The target was an HTH arsR-type domain-containing protein from unclassified candidate division NC10.

Target sequence: MVARHEAQAEFLQAVGQATRLRILEVLAEGERCVCDIQAAVGQQQSNVSKHLAILRRSGILAARREGGRVLYRLRNGRIPEFLRRLSDLVSRDFFGSVT

Starting minibinder sequence: EEEEEEEEDDDIRFIRAMARIVMSLMKFILKAAKGGDSKKRRRAIKLIKELTEAFIEFLMKIIEEN

Predicted starting complex, target first:
Amino acid sequence: MVARHEAQAEFLQAVGQATRLRILEVLAEGERCVCDIQAAVGQQQSNVSKHLAILRRSGILAARREGGRVLYRLRNGRIPEFLRRLSDLVSRDFFGSVT
Amino acid sequence: EEEEEEEEDDDIRFIRAMARIVMSLMKFILKAAKGGDSKKRRRAIKLIKELTEAFIEFLMKIIEEN
Repeated sequence: MVARHEAQAEFLQAVGQATRLRILEVLAEGERCVCDIQAAVGQQQSNVSKHLAILRRSGILAARREGGRVLYRLRNGRIPEFLRRLSDLVSRDFFGSVT
Repeated sequence: EEEEEEEEDDDIRFIRAMARIVMSLMKFILKAAKGGDSKKRRRAIKLIKELTEAFIEFLMKIIEEN
């Protein structure tokens, strides 16, 4: 369990921040405004907004305006599938195939 | 030289961000393997192979869509 947490921590570091990973997981379900993302992530909106800007600048997220709100989405629909596979590999296979 | 940001480079920027994630994981695995025994090194090589295959598969799917 400890070794699995170390591998998960390195995955989170590679994504750049645990909060950013949570945001990506929330957006895997579809477009969300900042308020909905904040509610799902459980952090202050200003902190969530900072991470959204980082993710958008990197090209991982896209944003559009609708009804006076900004909606965020994953730029490529294959991102959640890919990140999940990476997370599974790091968490499971780093410690071997032994169960 | 500094050839930075092209607006049509959004796809390249995205791929670079994904590649950075994979590379960071590989660096972590290599670092752990250097401190481990032969069993840990073999598991690290296997995992690096699987990460590489996953990334290639991801890239191939994106290329096929474009």

All structures and binding effects described here were computed, and none was measured.

The first mutant, K61R, was predicted to be neutral. In the binder's second helix, K61 formed a salt bridge with target E81 while lying against the like-charged target R78. Arginine stayed beside R78 but no longer made the bridge, which suggests that this ion pair contributed little on balance. The starting design remained the parent.

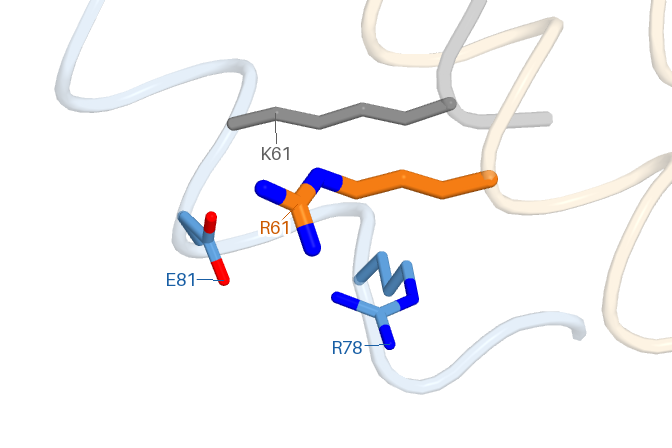
K61R is shown with target R78 and E81, with the old side chain in gray, the new one in orange and target residues in blue. These views use one predicted model apiece and draw its polar contacts as dashes; the discussion ignores those that don't recur across predictions.

With R13L+F28N+I62E, predicted affinity fell. In the parent, F28 rested against target F94, while R13 only grazed target R57 and S58, and I62 just reached target N76. The mutant could not be placed reliably on the target, so its contacts were unknown. Exchanging nonpolar side chains for polar ones at positions 28 and 62 may have cost packing, but no single mutation could be blamed, and none was kept.

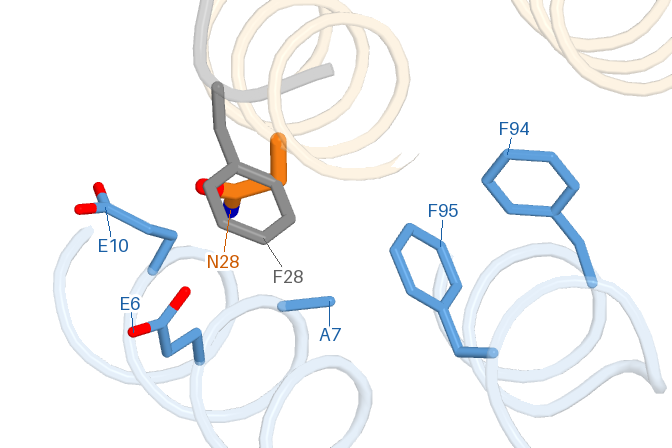
Binder mutation F28N is shown with target E6, A7, E10, F94 and F95.

R13K+L51N+F58W was predicted to be strongly deleterious. Binder L51 had lain against target L86 and L89, and binder F58 against target R78 and F82; the mutant had no dependable binding mode. The change at position 13 conserved the charge of a marginal contact. Likelier causes were a polar amide among the target's leucines, an indole too large for the phenylalanine site, or both. The parent was retained.

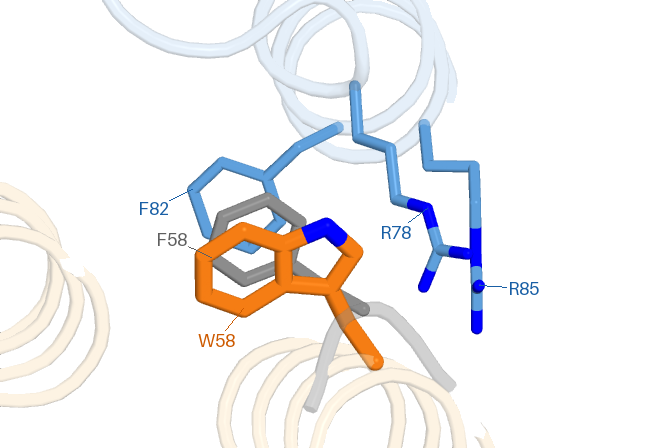
Binder mutation F58W is shown with target R78, F82 and R85.

Predicted affinity rose sharply with L51I+E57D+I62V, a set of conservative mutations in the second helix. I51 kept the contact with target L86 but gave up L89, and D57 preserved the salt bridge to target R85 on a shorter side chain. V62 settled against target N76 and R78, whereas isoleucine had only brushed N76. A closer fit of this helix may explain the gain, although the individual contributions were not separated. This mutant became the parent.

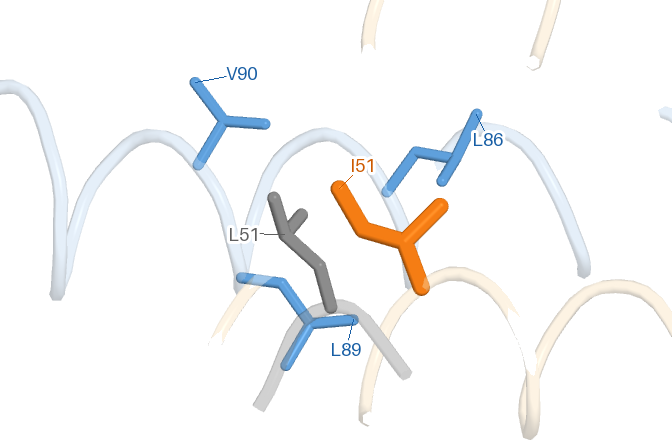
Binder mutation L51I is shown with target L86, L89 and V90.

The modelled interface deteriorated greatly with I21L+V62Q. In the parent, I21 of the first helix contacted target R20 and L21, and V62 contacted target N76 and R78. No trustworthy complex emerged for the mutant. Both mutations removed a β-branched side chain, and glutamine also added length and polarity, so either could have spoiled a close fit. Neither was carried forward.

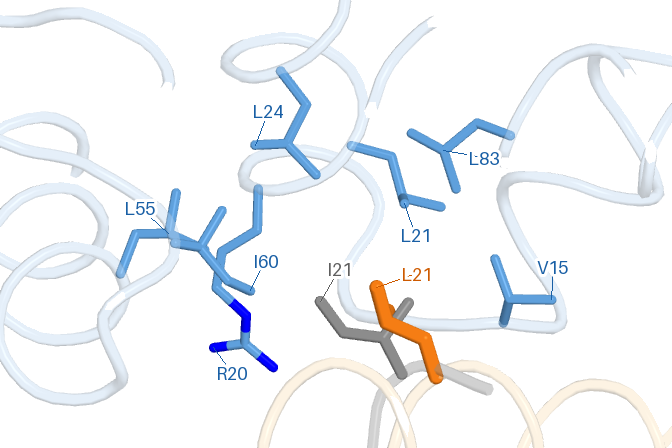
Binder mutation I21L is shown with target residues including V15, R20, L21 and L24.

For A32F, predicted affinity fell steeply, and the parent stood. Binder A32, toward the end of the first helix, touched target F94. Phenylalanine touched it too, but the distant contact between binder V62 and target R78 disappeared. An aromatic neighbor does not guarantee room for another ring, and the added bulk may have shifted the binder enough to loosen the other end of the interface.

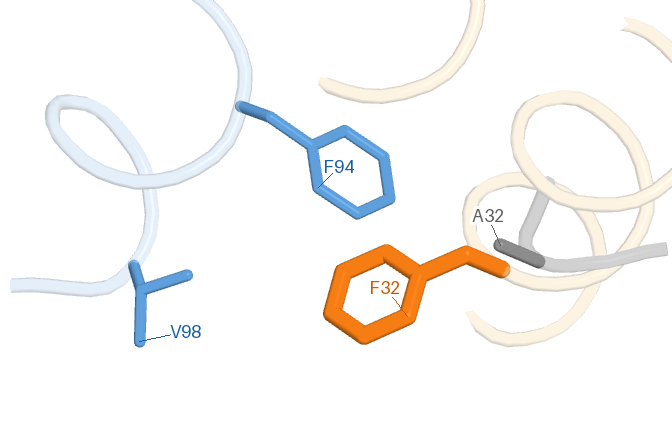
Binder mutation A32F is shown with target F94 and V98.

F58V+K61D was predicted to be highly deleterious and was discarded. The parent's F58 lay against target R78, I79 and F82, and its K61 paired with target E81. The mutant's position on the target was uncertain. Valine probably covered too little of the surface occupied by the ring, while aspartate, though complementary to target R78, would have faced a like charge in E81.

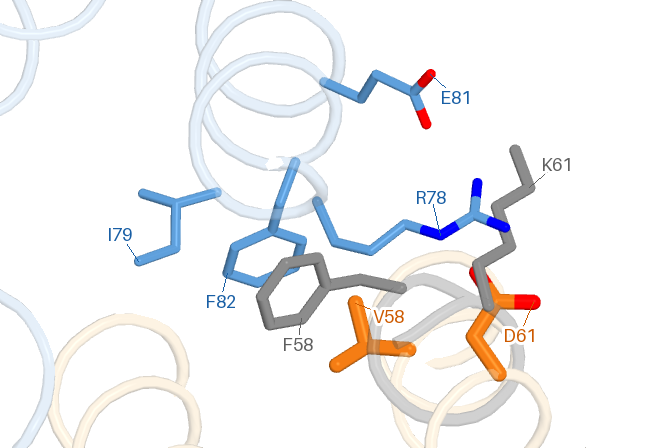
Binder mutations F58V+K61D are shown with target R78, I79, E81 and F82.

At the same positions, F58Y+K61E brought a large fall in predicted affinity and was also set aside. Again there was no reliable complex to inspect. Keeping an aromatic ring at position 58 and using a longer acid at position 61 did not preserve the modelled interface; the added hydroxyl, the charge reversal near target E81, or both could have been responsible.

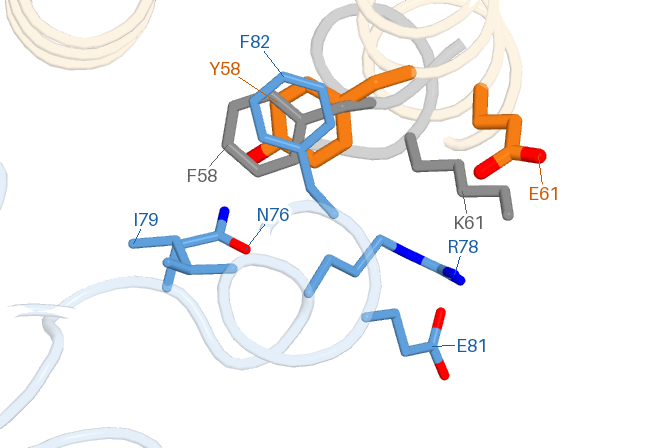
Binder mutations F58Y+K61E are shown with target N76, R78, I79, E81 and F82.

F58Y alone was predicted to be strongly deleterious. With binder K61 intact, adding a hydroxyl was enough to leave the binding mode unresolved. The site formed by target R78, I79 and F82 may have lacked either space or a hydrogen-bonding partner for that group. The preceding loss therefore could not be taken as evidence against K61E itself. The parent kept F58.

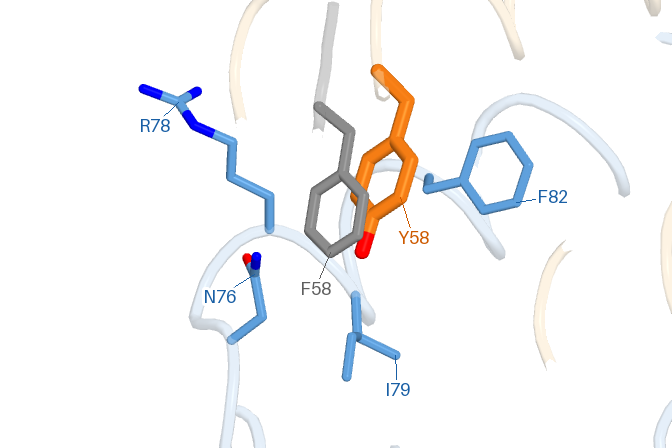
Binder mutation F58Y is shown with target N76, R78, I79 and F82.

With A17P, the modelled interface deteriorated. Proline kept alanine's contact with target I60 and added S58, and new packing appeared elsewhere, including binder M18 against target I79. However, the backbone hydrogen bond between binder F14 and target S58 was lost. Proline lacks an amide hydrogen and tends to distort helices, so a disturbed backbone plausibly outweighed the extra contacts. Alanine was retained.

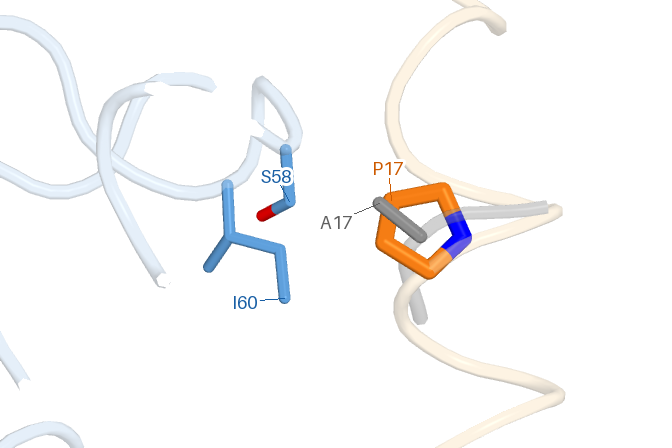
Binder mutation A17P is shown with target S58 and I60.

D10R+F14M was predicted to be beneficial. In the parent, D10 only skimmed target S58; R10 lay against target G59 and R75, despite sharing the latter's charge. M14 preserved the backbone hydrogen bond to target S58 and the contacts with I60 and I79, and also reached G59 and N76. Binder M18 and A54 gained contacts with target I79 and F82, respectively. Flexible methionine may have followed this largely loop surface better than a rigid ring, but its effect was not separated from that of arginine. Both mutations passed into the parent.

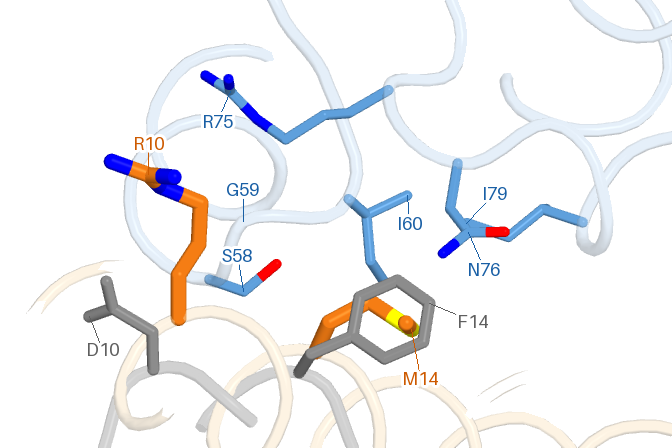
Binder mutations D10R+F14M are shown with target S58, G59, I60, R75, N76 and I79.

Predicted affinity rose with E65D, near the end of the second helix. Both acids formed a salt bridge with target R78, but in the mutant a close approach between binder K61 and the like-charged target R85 disappeared. The shorter side chain may have held the bridge with less conformational freedom, or allowed a small adjustment that eased repulsion. D65 was carried forward.

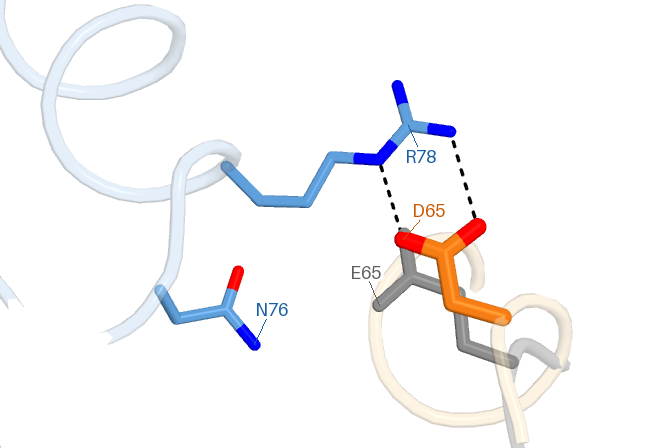
Binder mutation E65D is shown with target N76 and R78.

M18I+F28R made the modelled interface deteriorate markedly. Binder M18 had reached target L24, I60, I79 and F82, whereas isoleucine retained only I60 and F82. F28 had no persistent contact in this parent, while R28 formed a salt bridge with target E10 and touched Q13 and F95. Binder I21 and S24 also changed partners, from target L21 and Q17 to V15 and A14, and binder D11 paired with target R75. The first helix seemed to have shifted, with new ion pairs failing to compensate for altered packing. The mutant was dropped.

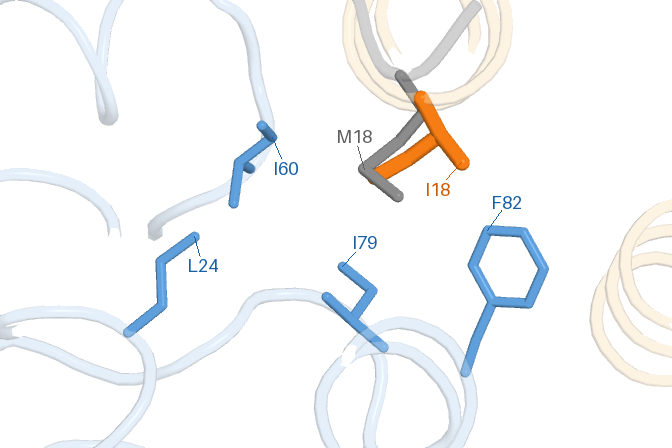
Binder mutation M18I is shown with target L24, I60, I79 and F82.

The modelled interface improved with R20E+F28R+N66Q, which became the parent. The mutated residues' own contacts explained little: position 20 grazed target Q17 before and after, R28 only brushed target A18, L21 and F95, and position 66 made no lasting contact. Elsewhere, binder I29 gained packing against target F95, and binder K40 and A44 against target F94, so the benefit may have been indirect. The result also showed that F28R could be accommodated in a design that kept M18.

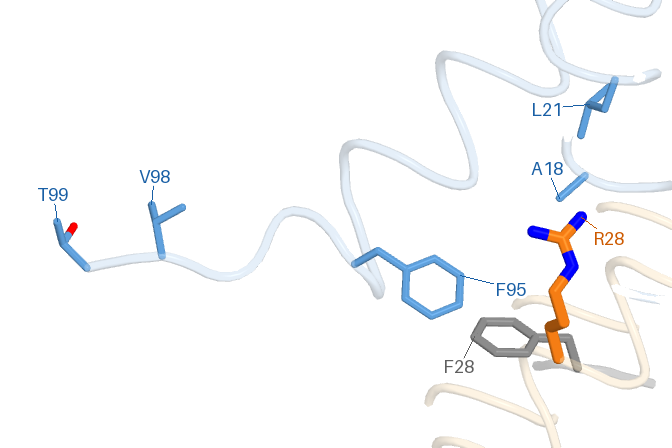
Binder mutation F28R is shown with target A18, L21, F95, V98 and T99.

For E7K+D9R+M18I, predicted affinity fell sharply, leaving the parent unchanged. Binder positions 7 and 9 had no stable target contacts in either design. At position 18, isoleucine kept target I60 and F82 but again lost I79. That made M18I the natural suspect, although the charge reversals could have affected the helix or longer-range electrostatics.

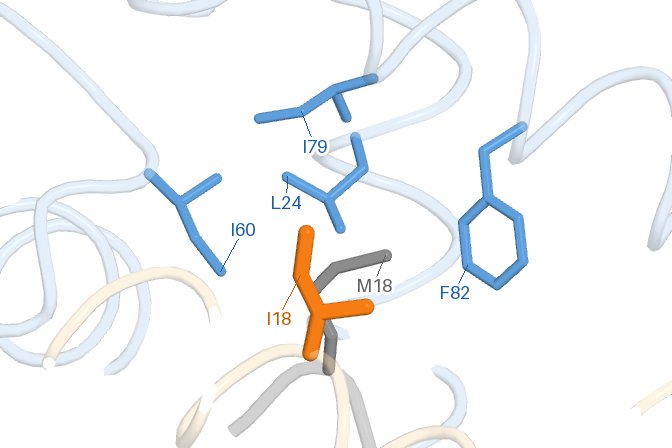
Target L24, I60, I79 and F82 are drawn with binder mutation M18I.

M18I+M26I+K31R was predicted to be strongly deleterious and was not adopted. Binder positions 26 and 31 did not steadily engage the target before or after. This time I18 retained target I60, I79 and F82, so loss of I79 could not be a general explanation. Binder S24 and V62 lost their contacts with target Q17 and R78, while binder D11 gained a salt bridge with target R75 and binder L25 reached target V90. Every mutant containing M18I fared much worse than its parent, suggesting that β-branching here altered how the binder sat, though the mutation was never tested alone.

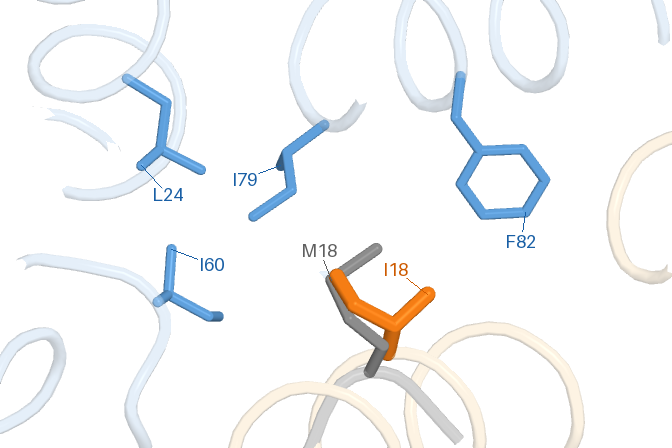
Binder mutation M18I appears with target L24, I60, I79 and F82.

The best design overall carried D10R+F14M+R20E+F28R+L51I+E57D+I62V+E65D+N66Q. Its interface was modelled with confidence, and its predicted affinity was far above that of the starting design.

Final sequence: EEEEEEEEDRDIRMIRAMAEIVMSLMKRILKAAKGGDSKKRRRAIKLIKEITEAFIDFLMKVIEDQ

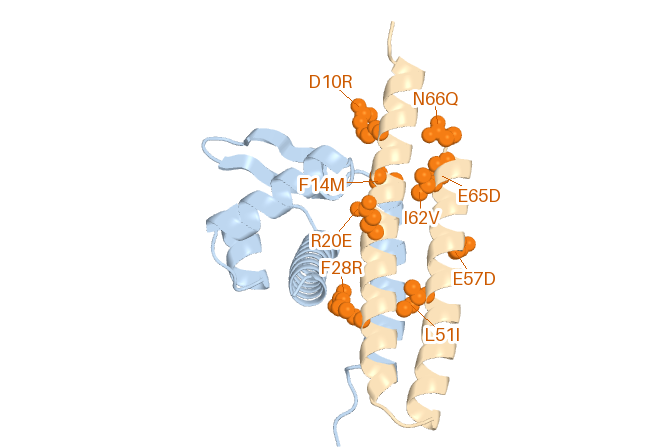
The whole final complex is shown with the target in pale blue, the binder in pale orange and the side chains that differ from the start as orange spheres.

Against this target, the predictions favored a closely fitted nonpolar core. On the binder's first helix, that meant flexible methionines at positions 14 and 18 against target I60 and I79, with M18 also reaching F82, a small alanine at position 17, and a backbone hydrogen bond from position 14 to target S58. On the second helix, it meant phenylalanine at position 58 against target R78, I79 and F82, with a compact valine nearby at position 62. Aliphatic binder residues I21, L25, L47 and I51 covered target L21, L86 and L89, while binder I29 and A32 met target F94 and F95. Beside this core, the favored design placed short acids, D57 and D65, opposite target R85 and R78.

The clearest things to avoid in the binder were tyrosine at position 58, a bulky ring at position 32 and proline at position 17, each predicted to be deleterious on its own. Evidence from combined mutations also argued, less directly, against isoleucine at position 18, valine or tryptophan at position 58, and polar side chains at positions 51 and 62. Added contacts or salt bridges did not by themselves raise predicted affinity; the predictions appeared to favor side chains whose size and shape let the rest of the interface stay in place.